# Shaping an antibody interface against a clostridial acylphosphatase

The target is an acylphosphatase from Clostridium, a small enzyme that hydrolyses acyl phosphates. The site lies mostly on two helices and an adjoining loop, where hydrophobic side chains mix with charged ones. The binder is an antibody Fv.

Target sequence: MYRIKVLINGHVQGVGFRYFVCSLASKFNLTGFVKNLDNGDVYLEAQGSKENLEEFTILLKEGNRFSTVLGVDIDKTDIIPSEHKFKMKY

Starting binder: VH: QVQLVQSGAEVKKPGASVKVSCKAFGYTFTRSFIHWVRQAPGQGLEWVGWIYVRKGYTNYAQKFQGRVTMTRDTSISTAYMELSRLRSDDTAVYYCARQPLSPDFSYIWGQGTMVTVSS VL: DIQMTQSPSSVSASVGDRVTIACRASESIEIGLNWYQQRPGKAPQLLIYAASSLQSGVPSRFSGSGSGTDFTLTINSLQPEDFATYYCQQDFGLPTTFGGGTKLEIK

The two are predicted to dock like this:
Amino acid sequence: MYRIKVLINGHVQGVGFRYFVCSLASKFNLTGFVKNLDNGDVYLEAQGSKENLEEFTILLKEGNRFSTVLGVDIDKTDIIPSEHKFKMKY
Amino acid sequence: QVQLVQSGAEVKKPGASVKVSCKAFGYTFTRSFIHWVRQAPGQGLEWVGWIYVRKGYTNYAQKFQGRVTMTRDTSISTAYMELSRLRSDDTAVYYCARQPLSPDFSYIWGQGTMVTVSS
Amino acid sequence: DIQMTQSPSSVSASVGDRVTIACRASESIEIGLNWYQQRPGKAPQLLIYAASSLQSGVPSRFSGSGSGTDFTLTINSLQPEDFATYYCQQDFGLPTTFGGGTKLEIK
Repeated sequence: MYRIKVLINGHVQGVGFRYFVCSLASKFNLTGFVKNLDNGDVYLEAQGSKENLEEFTILLKEGNRFSTVLGVDIDKTDIIPSEHKFKMKY
Repeated sequence: QVQLVQSGAEVKKPGASVKVSCKAFGYTFTRSFIHWVRQAPGQGLEWVGWIYVRKGYTNYAQKFQGRVTMTRDTSISTAYMELSRLRSDDTAVYYCARQPLSPDFSYIWGQGTMVTVSS
Repeated sequence: DIQMTQSPSSVSASVGDRVTIACRASESIEIGLNWYQQRPGKAPQLLIYAASSLQSGVPSRFSGSGSGTDFTLTINSLQPEDFATYYCQQDFGLPTTFGGGTKLEIK
């Protein structure tokens, strides 16, 4: 059980990217959240198995149809034991 | 043209197993999820599970856990669903459906495979 | 599991009518809702994805709206070929789940 925080830069807002993230997180049994930042970046935290997190981050780097992912910064953080869902935040 | 072509109809006795195939055409097979969904006669759609084609990861509905196995062969762009210990209430049309990695791309459904379980 | 409640279970309408079908999720699914049309003896066909996005090749008389828990499929100016059963599906959470269907009968 690992938790990561991810900062994504590029053309990633207003293009359905947060929904794309939520859909992938659900498929890999991840909990956490995703939100847009004021500077145009997307920030997320995701928690689950190491293998699922690794595959999830590969797909994040590819992006969805309308996005352009220029950079992805990943750091480990502490797990949150009581977290049960992956949420879109505003 | 993107399409999924499934194997033909099957008639099975209770206790047997069935393996349905789903061959993909016209897209990069490994960049997708394949869902399996069934529909009993006169009933709605019931999700059986999915396989993530690139890594072979699977997720099964709880109802089918222990009886279903989903696999794929990337060399021939084919996904498989095997259901064991068949019983009469497994009689249904079984569909495969491709979900692309991007959620803003369309699902493509196979034509369905009728599986009939009768004594 | 996320339960999808679809209403009505059936509807009769005339060619040219406007028909509205509702789908409600037991918890928020954001915009992770798809609408399908299924003709008798055929596989389901995707009409709407991501709540409101029209699938390529689908006539513009079909539209979807909603987010969170309440969603609507609208068919404007009903045509004879629209006779079918319609299903909603959430693909936000696992397992993916379907509504019970709405059978549309055209007089």

Binder residues carry the prefix H: for the heavy chain or L: for the light chain, and target residues have none. Numbering is sequential along each chain and follows no antibody scheme. All structures and outcomes here are computed, and none has been measured. Each trial modifies the reference, meaning the best design so far.

## CDR-H2 and CDR-H3 at the helices and loop

Trial 1 combines Y to V at position H:57 with F to D at position H:105. The tyrosine, in CDR-H2, rests on F28, and the phenylalanine, in CDR-H3, lies against R65. Relative to the reference, the pair greatly weakens the predicted association. The variant has no reliable pose, so its contacts are unknown. Losing two aromatic surfaces may cost more than an aspartate near R65 could return.

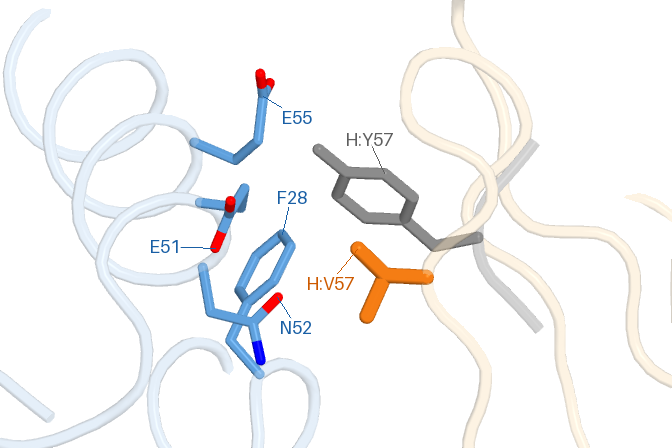
Y to V at position H:57 near F28 and E55, with the old side chain gray, the new one orange and target residues blue. Here and below, any dashes link polar atoms that lie close in one sampled model; the description keeps to bonds found in a majority of the models.

Trial 2 makes S to R at position H:102 and D to Y at position L:91, in CDR-L3. The serine sits against N64, while the aspartate hydrogen bonds to Y19. These replacements sharply weaken modelled binding. No dependable structure emerges, but both new side chains are much larger, so crowding is a plausible cause.

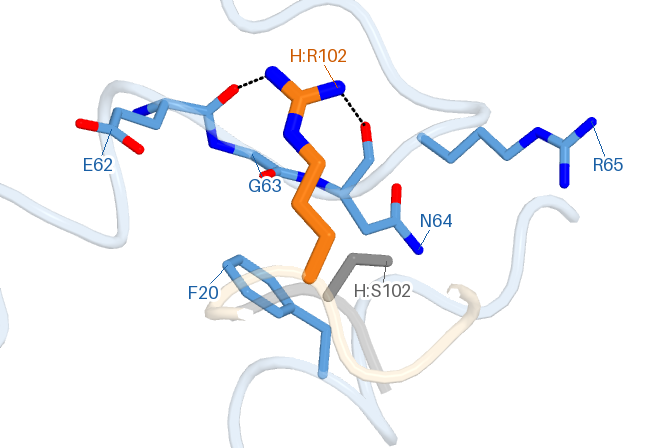
S to R at position H:102, near F20, N64 and R65.

Trial 3 pairs Y to L at position H:52 with F to S at position H:105. H:Y52, in CDR-H2, contacts F28 and E55 and hydrogen bonds to the latter, and H:F105 meets R65. If the binder takes on both, its engagement is predicted to be impaired. The resulting pose is uncertain. Leucine cannot supply the tyrosine's hydrogen bond, though losing either ring could matter.

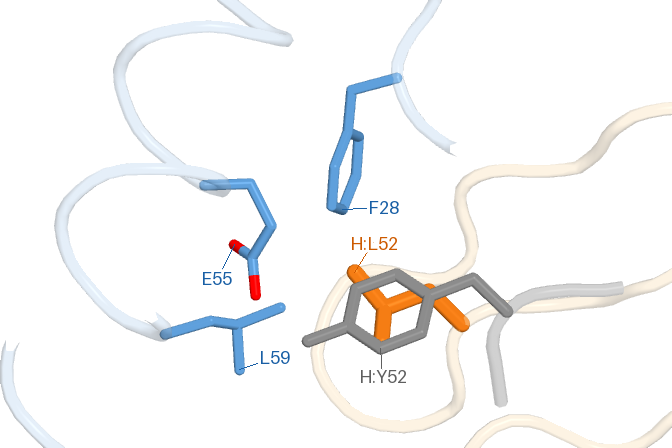
Y to L at position H:52, beside F28, E55 and L59.

## The surfaces around Y19 and E55

Trial 4 introduces N to H at position H:59 and I to Y at position L:31. The asparagine, in CDR-H2, has no lasting target contact, and the isoleucine, in CDR-L1, leans on Y19. Judged against the reference, the pair confers essentially no change in predicted binding and is not kept. The histidine likewise finds no steady partner and the tyrosine only grazes Y19, suggesting that neither position bears much load.

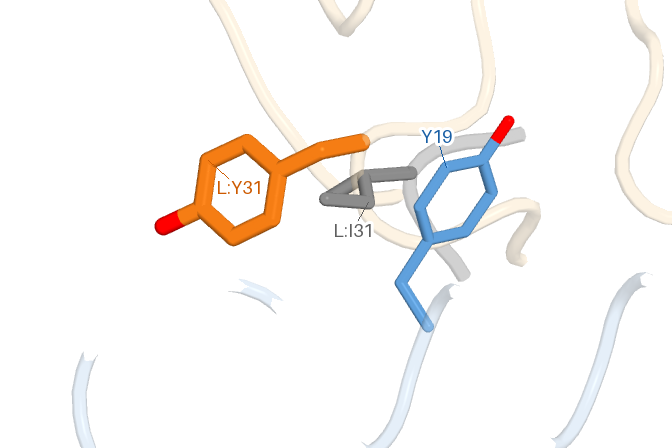
I to Y at position L:31, next to the target's Y19.

Trial 5 repeats I to Y at position L:31, the neighbour of Y19, and adds F to S at position L:92. That CDR-L3 phenylalanine covers C22 and makes a backbone hydrogen bond to S26. Were the binder to take on both, the expected result would be about the same binding. L:Y31 has no persistent contact and L:S92 merely brushes S26, but L:D91 gains a salt bridge to K27 that may offset the losses. The starting design remains the reference.

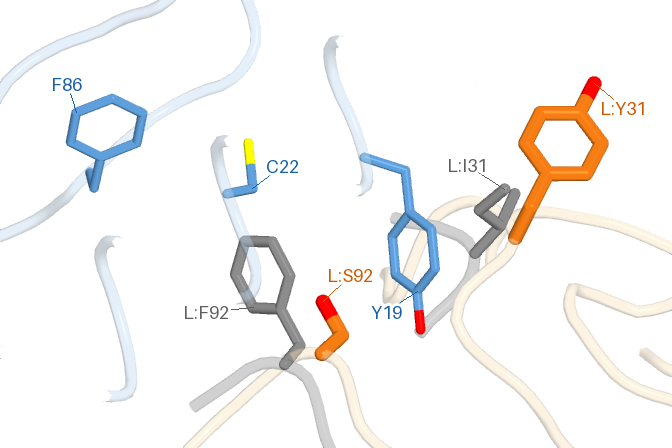
F to S at position L:92 and I to Y at position L:31, with Y19, C22 and F86.

Trial 6 alters adjacent CDR-H2 residues, with R to D at position H:54 and K to F at position H:55. The arginine forms a salt bridge with E55, and the lysine lies along the same glutamate. Relative to the reference, the replacements weaken the computed association. The variant cannot be placed with confidence. Removing two positive charges and adding a negative one probably suits this acidic spot poorly.

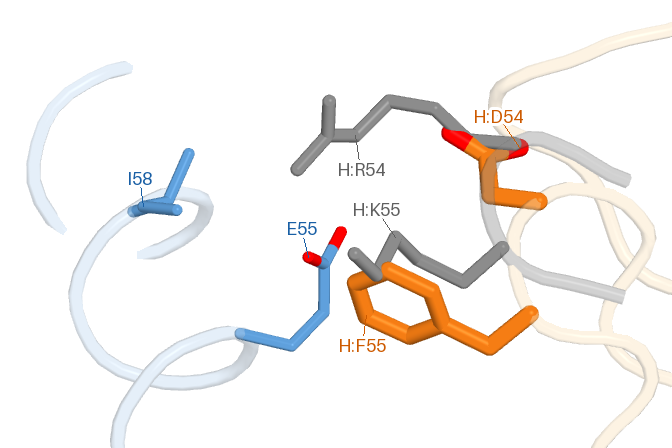
R to D at position H:54 and K to F at position H:55, near E55 and I58.

Trial 7 makes L to F at position H:101, in CDR-H3, and E to M at position L:30, in CDR-L1. The leucine contacts L59, while the glutamate hardly reaches M88. This pair strengthens predicted binding and is carried forward as the new reference. H:F101 stays on L59, and L:M30 settles against Y19, C22 and M88. A flexible, nonpolar methionine plausibly fits that patch better than a carboxylate, although the larger ring at H:101 may also contribute.

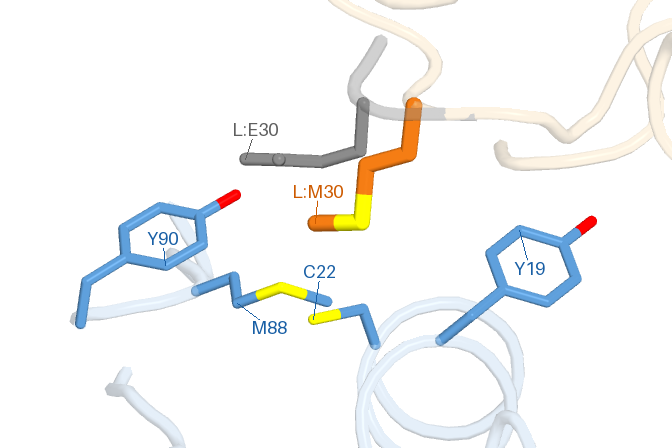
E to M at position L:30, with Y19, C22, M88 and Y90.

## CDR-H3 and CDR-L3 along the helix from Y19 to F28

Trial 8 combines P to R at position H:103 with I to L at position L:31. The CDR-H3 proline lies on Y19 and F20, and the isoleucine also touches Y19. If the binder adopts both, its engagement is expected to be severely impaired. There is no trustworthy pose to inspect. Since L:31 tolerates tyrosine in earlier trials, suspicion falls on placing a long, charged arginine against an aromatic surface.

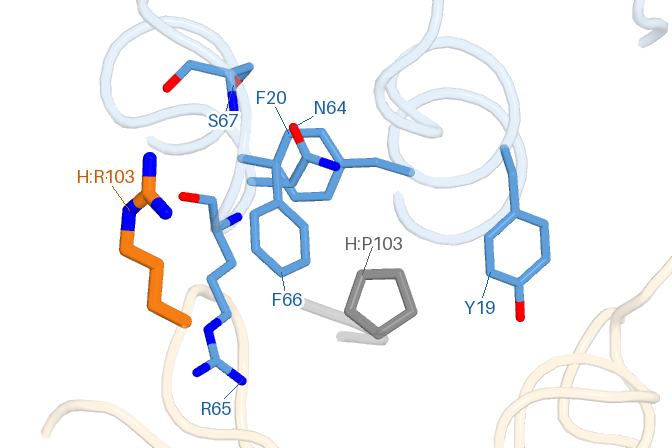
P to R at position H:103, overlaid on the earlier design's pose near Y19, F20 and R65.

Trial 9 brings Y to M at position H:52 and L to I at position L:94. The tyrosine contacts F28 and hydrogen bonds to E55, and the CDR-L3 leucine rests on K27. Judged against the reference, the pair confers diminished binding in the model. L:I94 still meets K27, whereas H:M52 retains only packing against E55. The missing hydrogen bond and F28 contact are the likelier explanation.

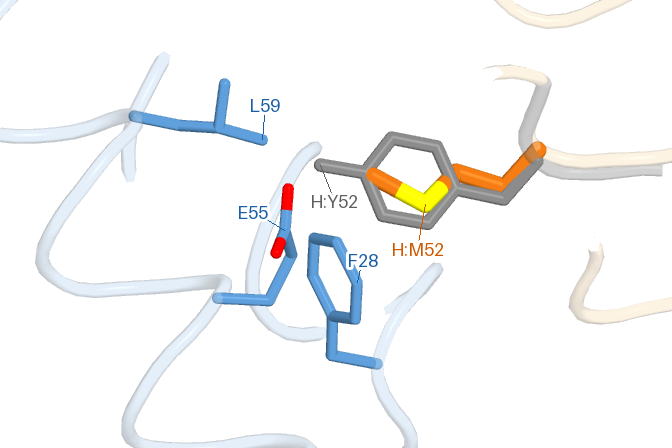
Y to M at position H:52, facing F28, E55 and L59.

Trial 10 makes P to L at position H:103 and L to N at position L:94. The proline touches Y19 and F20, and the outgoing leucine touches K27. Were the binder to take on both, the predicted result would be a large improvement in binding, so this variant becomes the reference.

H:L103 now spans F20, S23, L24 and K27, and L:N94 meets S26 and K27. Elsewhere, H:F33 and H:Y52 reach L59, and H:Q99 hydrogen bonds to K27. In exchange, H:F105 leaves R65, L:M30 leaves C22 and L:I31 leaves Y19. Leucine reaches farther than proline and may seat the heavy chain better across the helices, but its effect cannot be separated from the asparagine's.

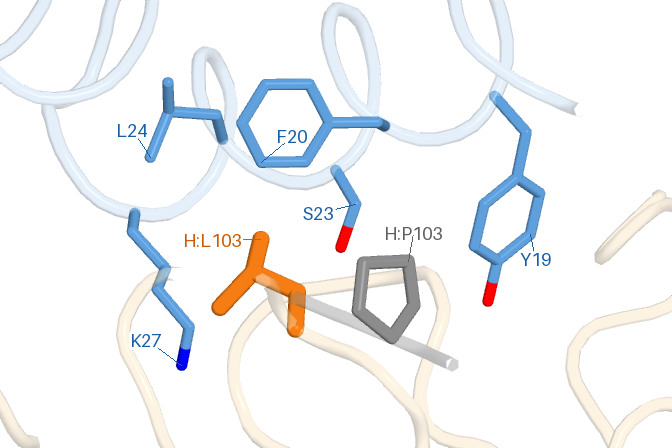
P to L at position H:103, with F20, S23, L24 and K27.

Trial 11 pairs F to L at position H:33 with F to I at position L:92. H:F33, in CDR-H1, contacts K27, F28 and L59. L:F92 now covers Y19, C22 and S23, with a backbone hydrogen bond to S23. Relative to the reference, the pair weakens the modelled association considerably.

L:I92 keeps its packing partners, with the backbone bond moving to S26, but H:L33 holds only K27. The pose shifts, and despite some new contacts, H:Q99 loses K27, H:S102 loses N64 and H:L103 loses F20. Leucine at H:33 may be too short to bridge the helices.

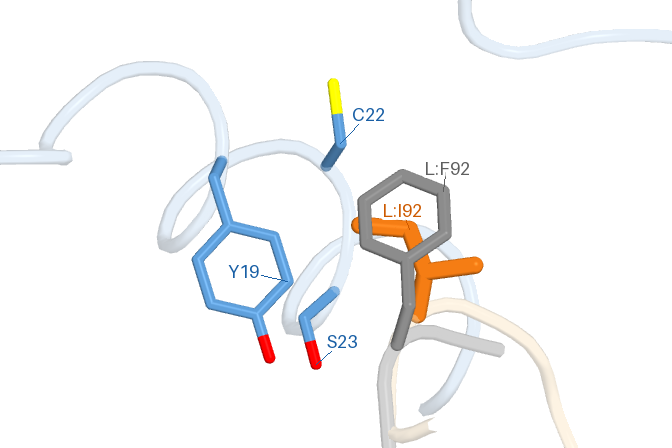
F to I at position L:92, against Y19, C22 and S23.

Trial 12 makes D to S at position H:104 and D to N at position L:91. The first aspartate lies against R65, and the second lightly touches Y19 and S23. These replacements greatly weaken computed binding. H:S104 scarcely reaches R65, while L:N91 makes a backbone hydrogen bond to Y19. Such modest contact changes do not explain so large a loss, though removing negative charge near R65 and K27 might.

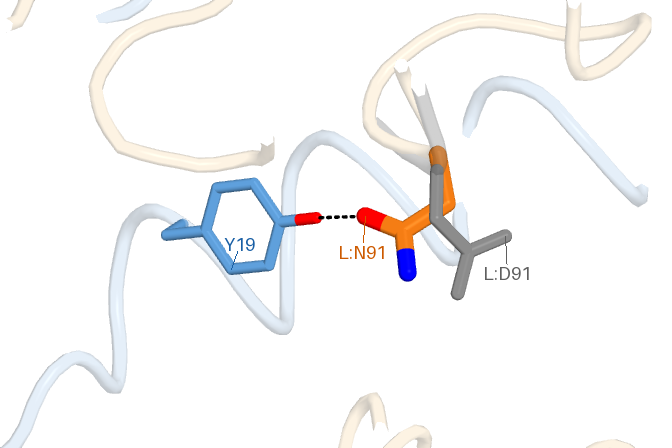
D to N at position L:91, beside Y19.

## The heavy chain against F28, L59 and N64

Trial 13 revisits Y to L at position H:52, now with M to N at position L:30. The tyrosine contacts F28, E55 and L59 and hydrogen bonds to E55, while the methionine touches Y19 and M88. With both replacements, engagement is predicted to be impaired. H:L52 only skims F28 and E55, and L:N30 loses M88. H:K55 gains a salt bridge to E55, and H:Y57 gains packing on F28 and a hydrogen bond to N52, apparently without making up the difference.

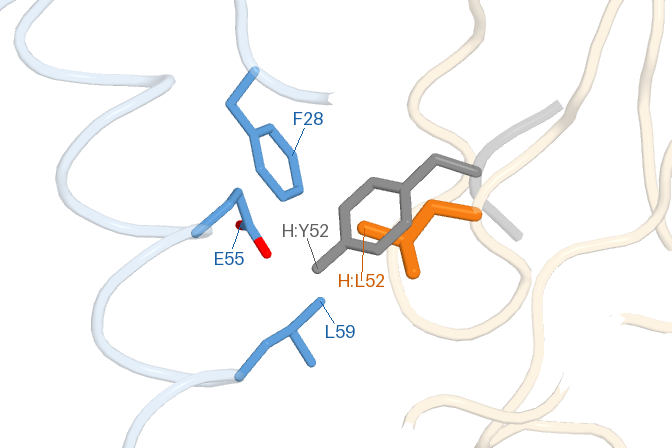
Y to L at position H:52, with F28, E55 and L59.

Trial 14 introduces F to M at position H:33 and S to M at position H:102. The phenylalanine spans K27, F28 and L59, and the serine adjoins N64. Judged against the reference, the pair confers much poorer predicted binding. H:M102 still meets N64, but H:M33 keeps only K27. Although contacts form elsewhere, H:W50 and H:Q99 lose K27 and H:Y52 loses L59. This suggests that the ring at H:33 helps position its neighbours.

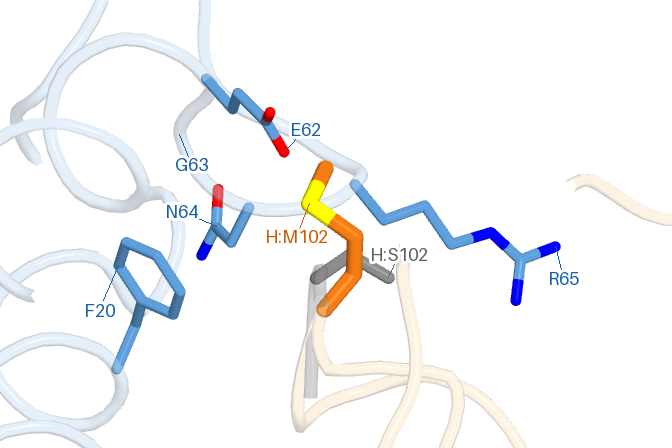
S to M at position H:102, near F20, N64 and R65.

Trial 15 combines H to E at position H:35 with S to L at position H:102. The CDR-H1 histidine just reaches K27, and the serine contacts N64. Were the binder to take on both, the expected result would be a large loss of binding. H:E35 finds no stable partner, despite the nearby lysine. H:L102 moves onto F20, while H:L103 loses F20 and S23 and H:F33 loses L59. The new leucine may displace its neighbour, and an unpaired glutamate could add to the cost.

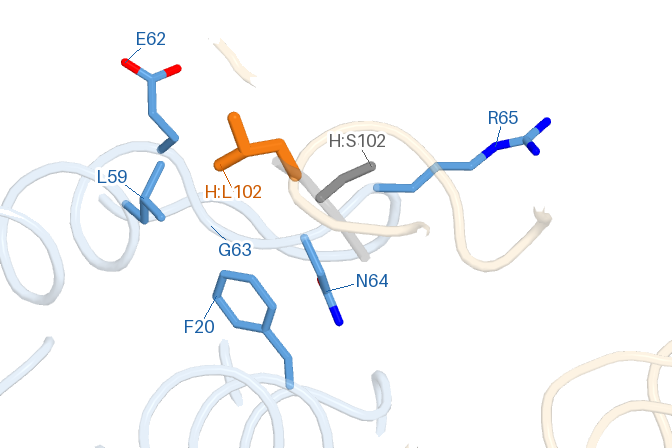
S to L at position H:102, with F20, L59 and N64.

Trial 16 makes F to Q at position H:33 and N to L at position L:94, restoring the starting residue there. The phenylalanine contacts K27, F28 and L59, and the asparagine contacts S26 and K27. Relative to the reference, the pair strongly weakens the predicted association. H:Q33 only brushes K27, and L:L94 meets K27 alone. The light chain gains other contacts, but H:W50 loses K27, H:Y52 loses L59 and H:L103 loses L24. A polar glutamine probably substitutes poorly for the ring, though the reversion may share the blame.

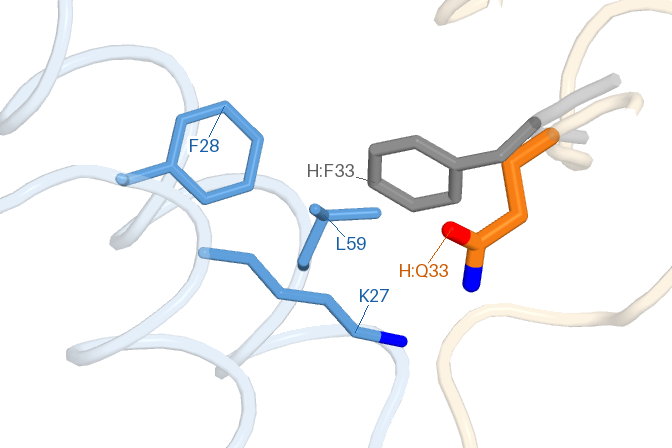
F to Q at position H:33, facing K27, F28 and L59.

Trial 17 pairs Y to V at position H:52 with F to Y at position L:92. H:Y52 lies on F28, E55 and L59, hydrogen bonding to E55. L:F92 lies on Y19, C22 and S23, with a backbone bond to S23. These replacements substantially weaken modelled binding. H:V52 keeps only F28, L:Y92 keeps Y19 and C22, and H:F33 loses L59, while L:D91 picks up a backbone bond to S23. Valine's short reach and lack of a hydroxyl are likely causes, in line with the other replacements at H:52.

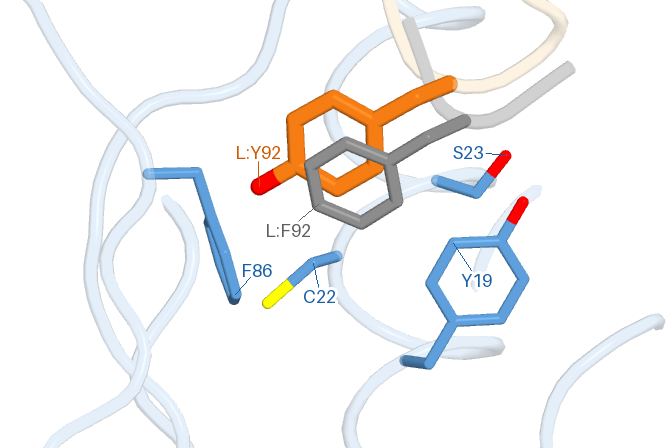
F to Y at position L:92, near Y19, C22, S23 and F86.

## The interface as a whole

The best design is the reference from trial 10, which has a confidently modelled interface and is predicted to bind far better than the start. It carries L to F at position H:101, P to L at position H:103, E to M at position L:30 and L to N at position L:94.

Final binder: VH: QVQLVQSGAEVKKPGASVKVSCKAFGYTFTRSFIHWVRQAPGQGLEWVGWIYVRKGYTNYAQKFQGRVTMTRDTSISTAYMELSRLRSDDTAVYYCARQPFSLDFSYIWGQGTMVTVSS VL: DIQMTQSPSSVSASVGDRVTIACRASESIMIGLNWYQQRPGKAPQLLIYAASSLQSGVPSRFSGSGSGTDFTLTINSLQPEDFATYYCQQDFGNPTTFGGGTKLEIK

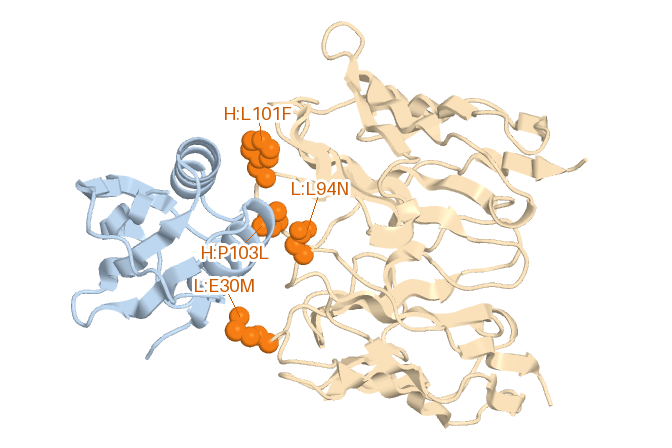
The final complex, with the target pale blue, the binder pale orange and side chains that differ from the start as orange spheres.

The predictions favor aromatic cover over F28 and L59, with phenylalanine at H:33, tyrosine at H:52 to add a hydrogen bond to E55, and H:F101 alongside on L59. They also favor nonpolar side chains with some reach: leucine at H:103 along F20, S23, L24 and K27, and methionine at L:30 against Y19 and M88. Around these, the preferred design holds K27 with H:W50, H:Q99 and L:N94. It also matches charges, placing H:R54 at E55, H:R31 at E62 and H:D104 beside R65.

The predictions disfavor variants that remove the ring at H:33 or H:52, enlarge H:S102, put arginine at H:103, add an acid at H:35 or H:54, or neutralize H:D104 and L:D91 together. H:59 and L:31 appear more tolerant, at least in the starting design. Because every trial changes two residues, each preference for a single position remains an inference.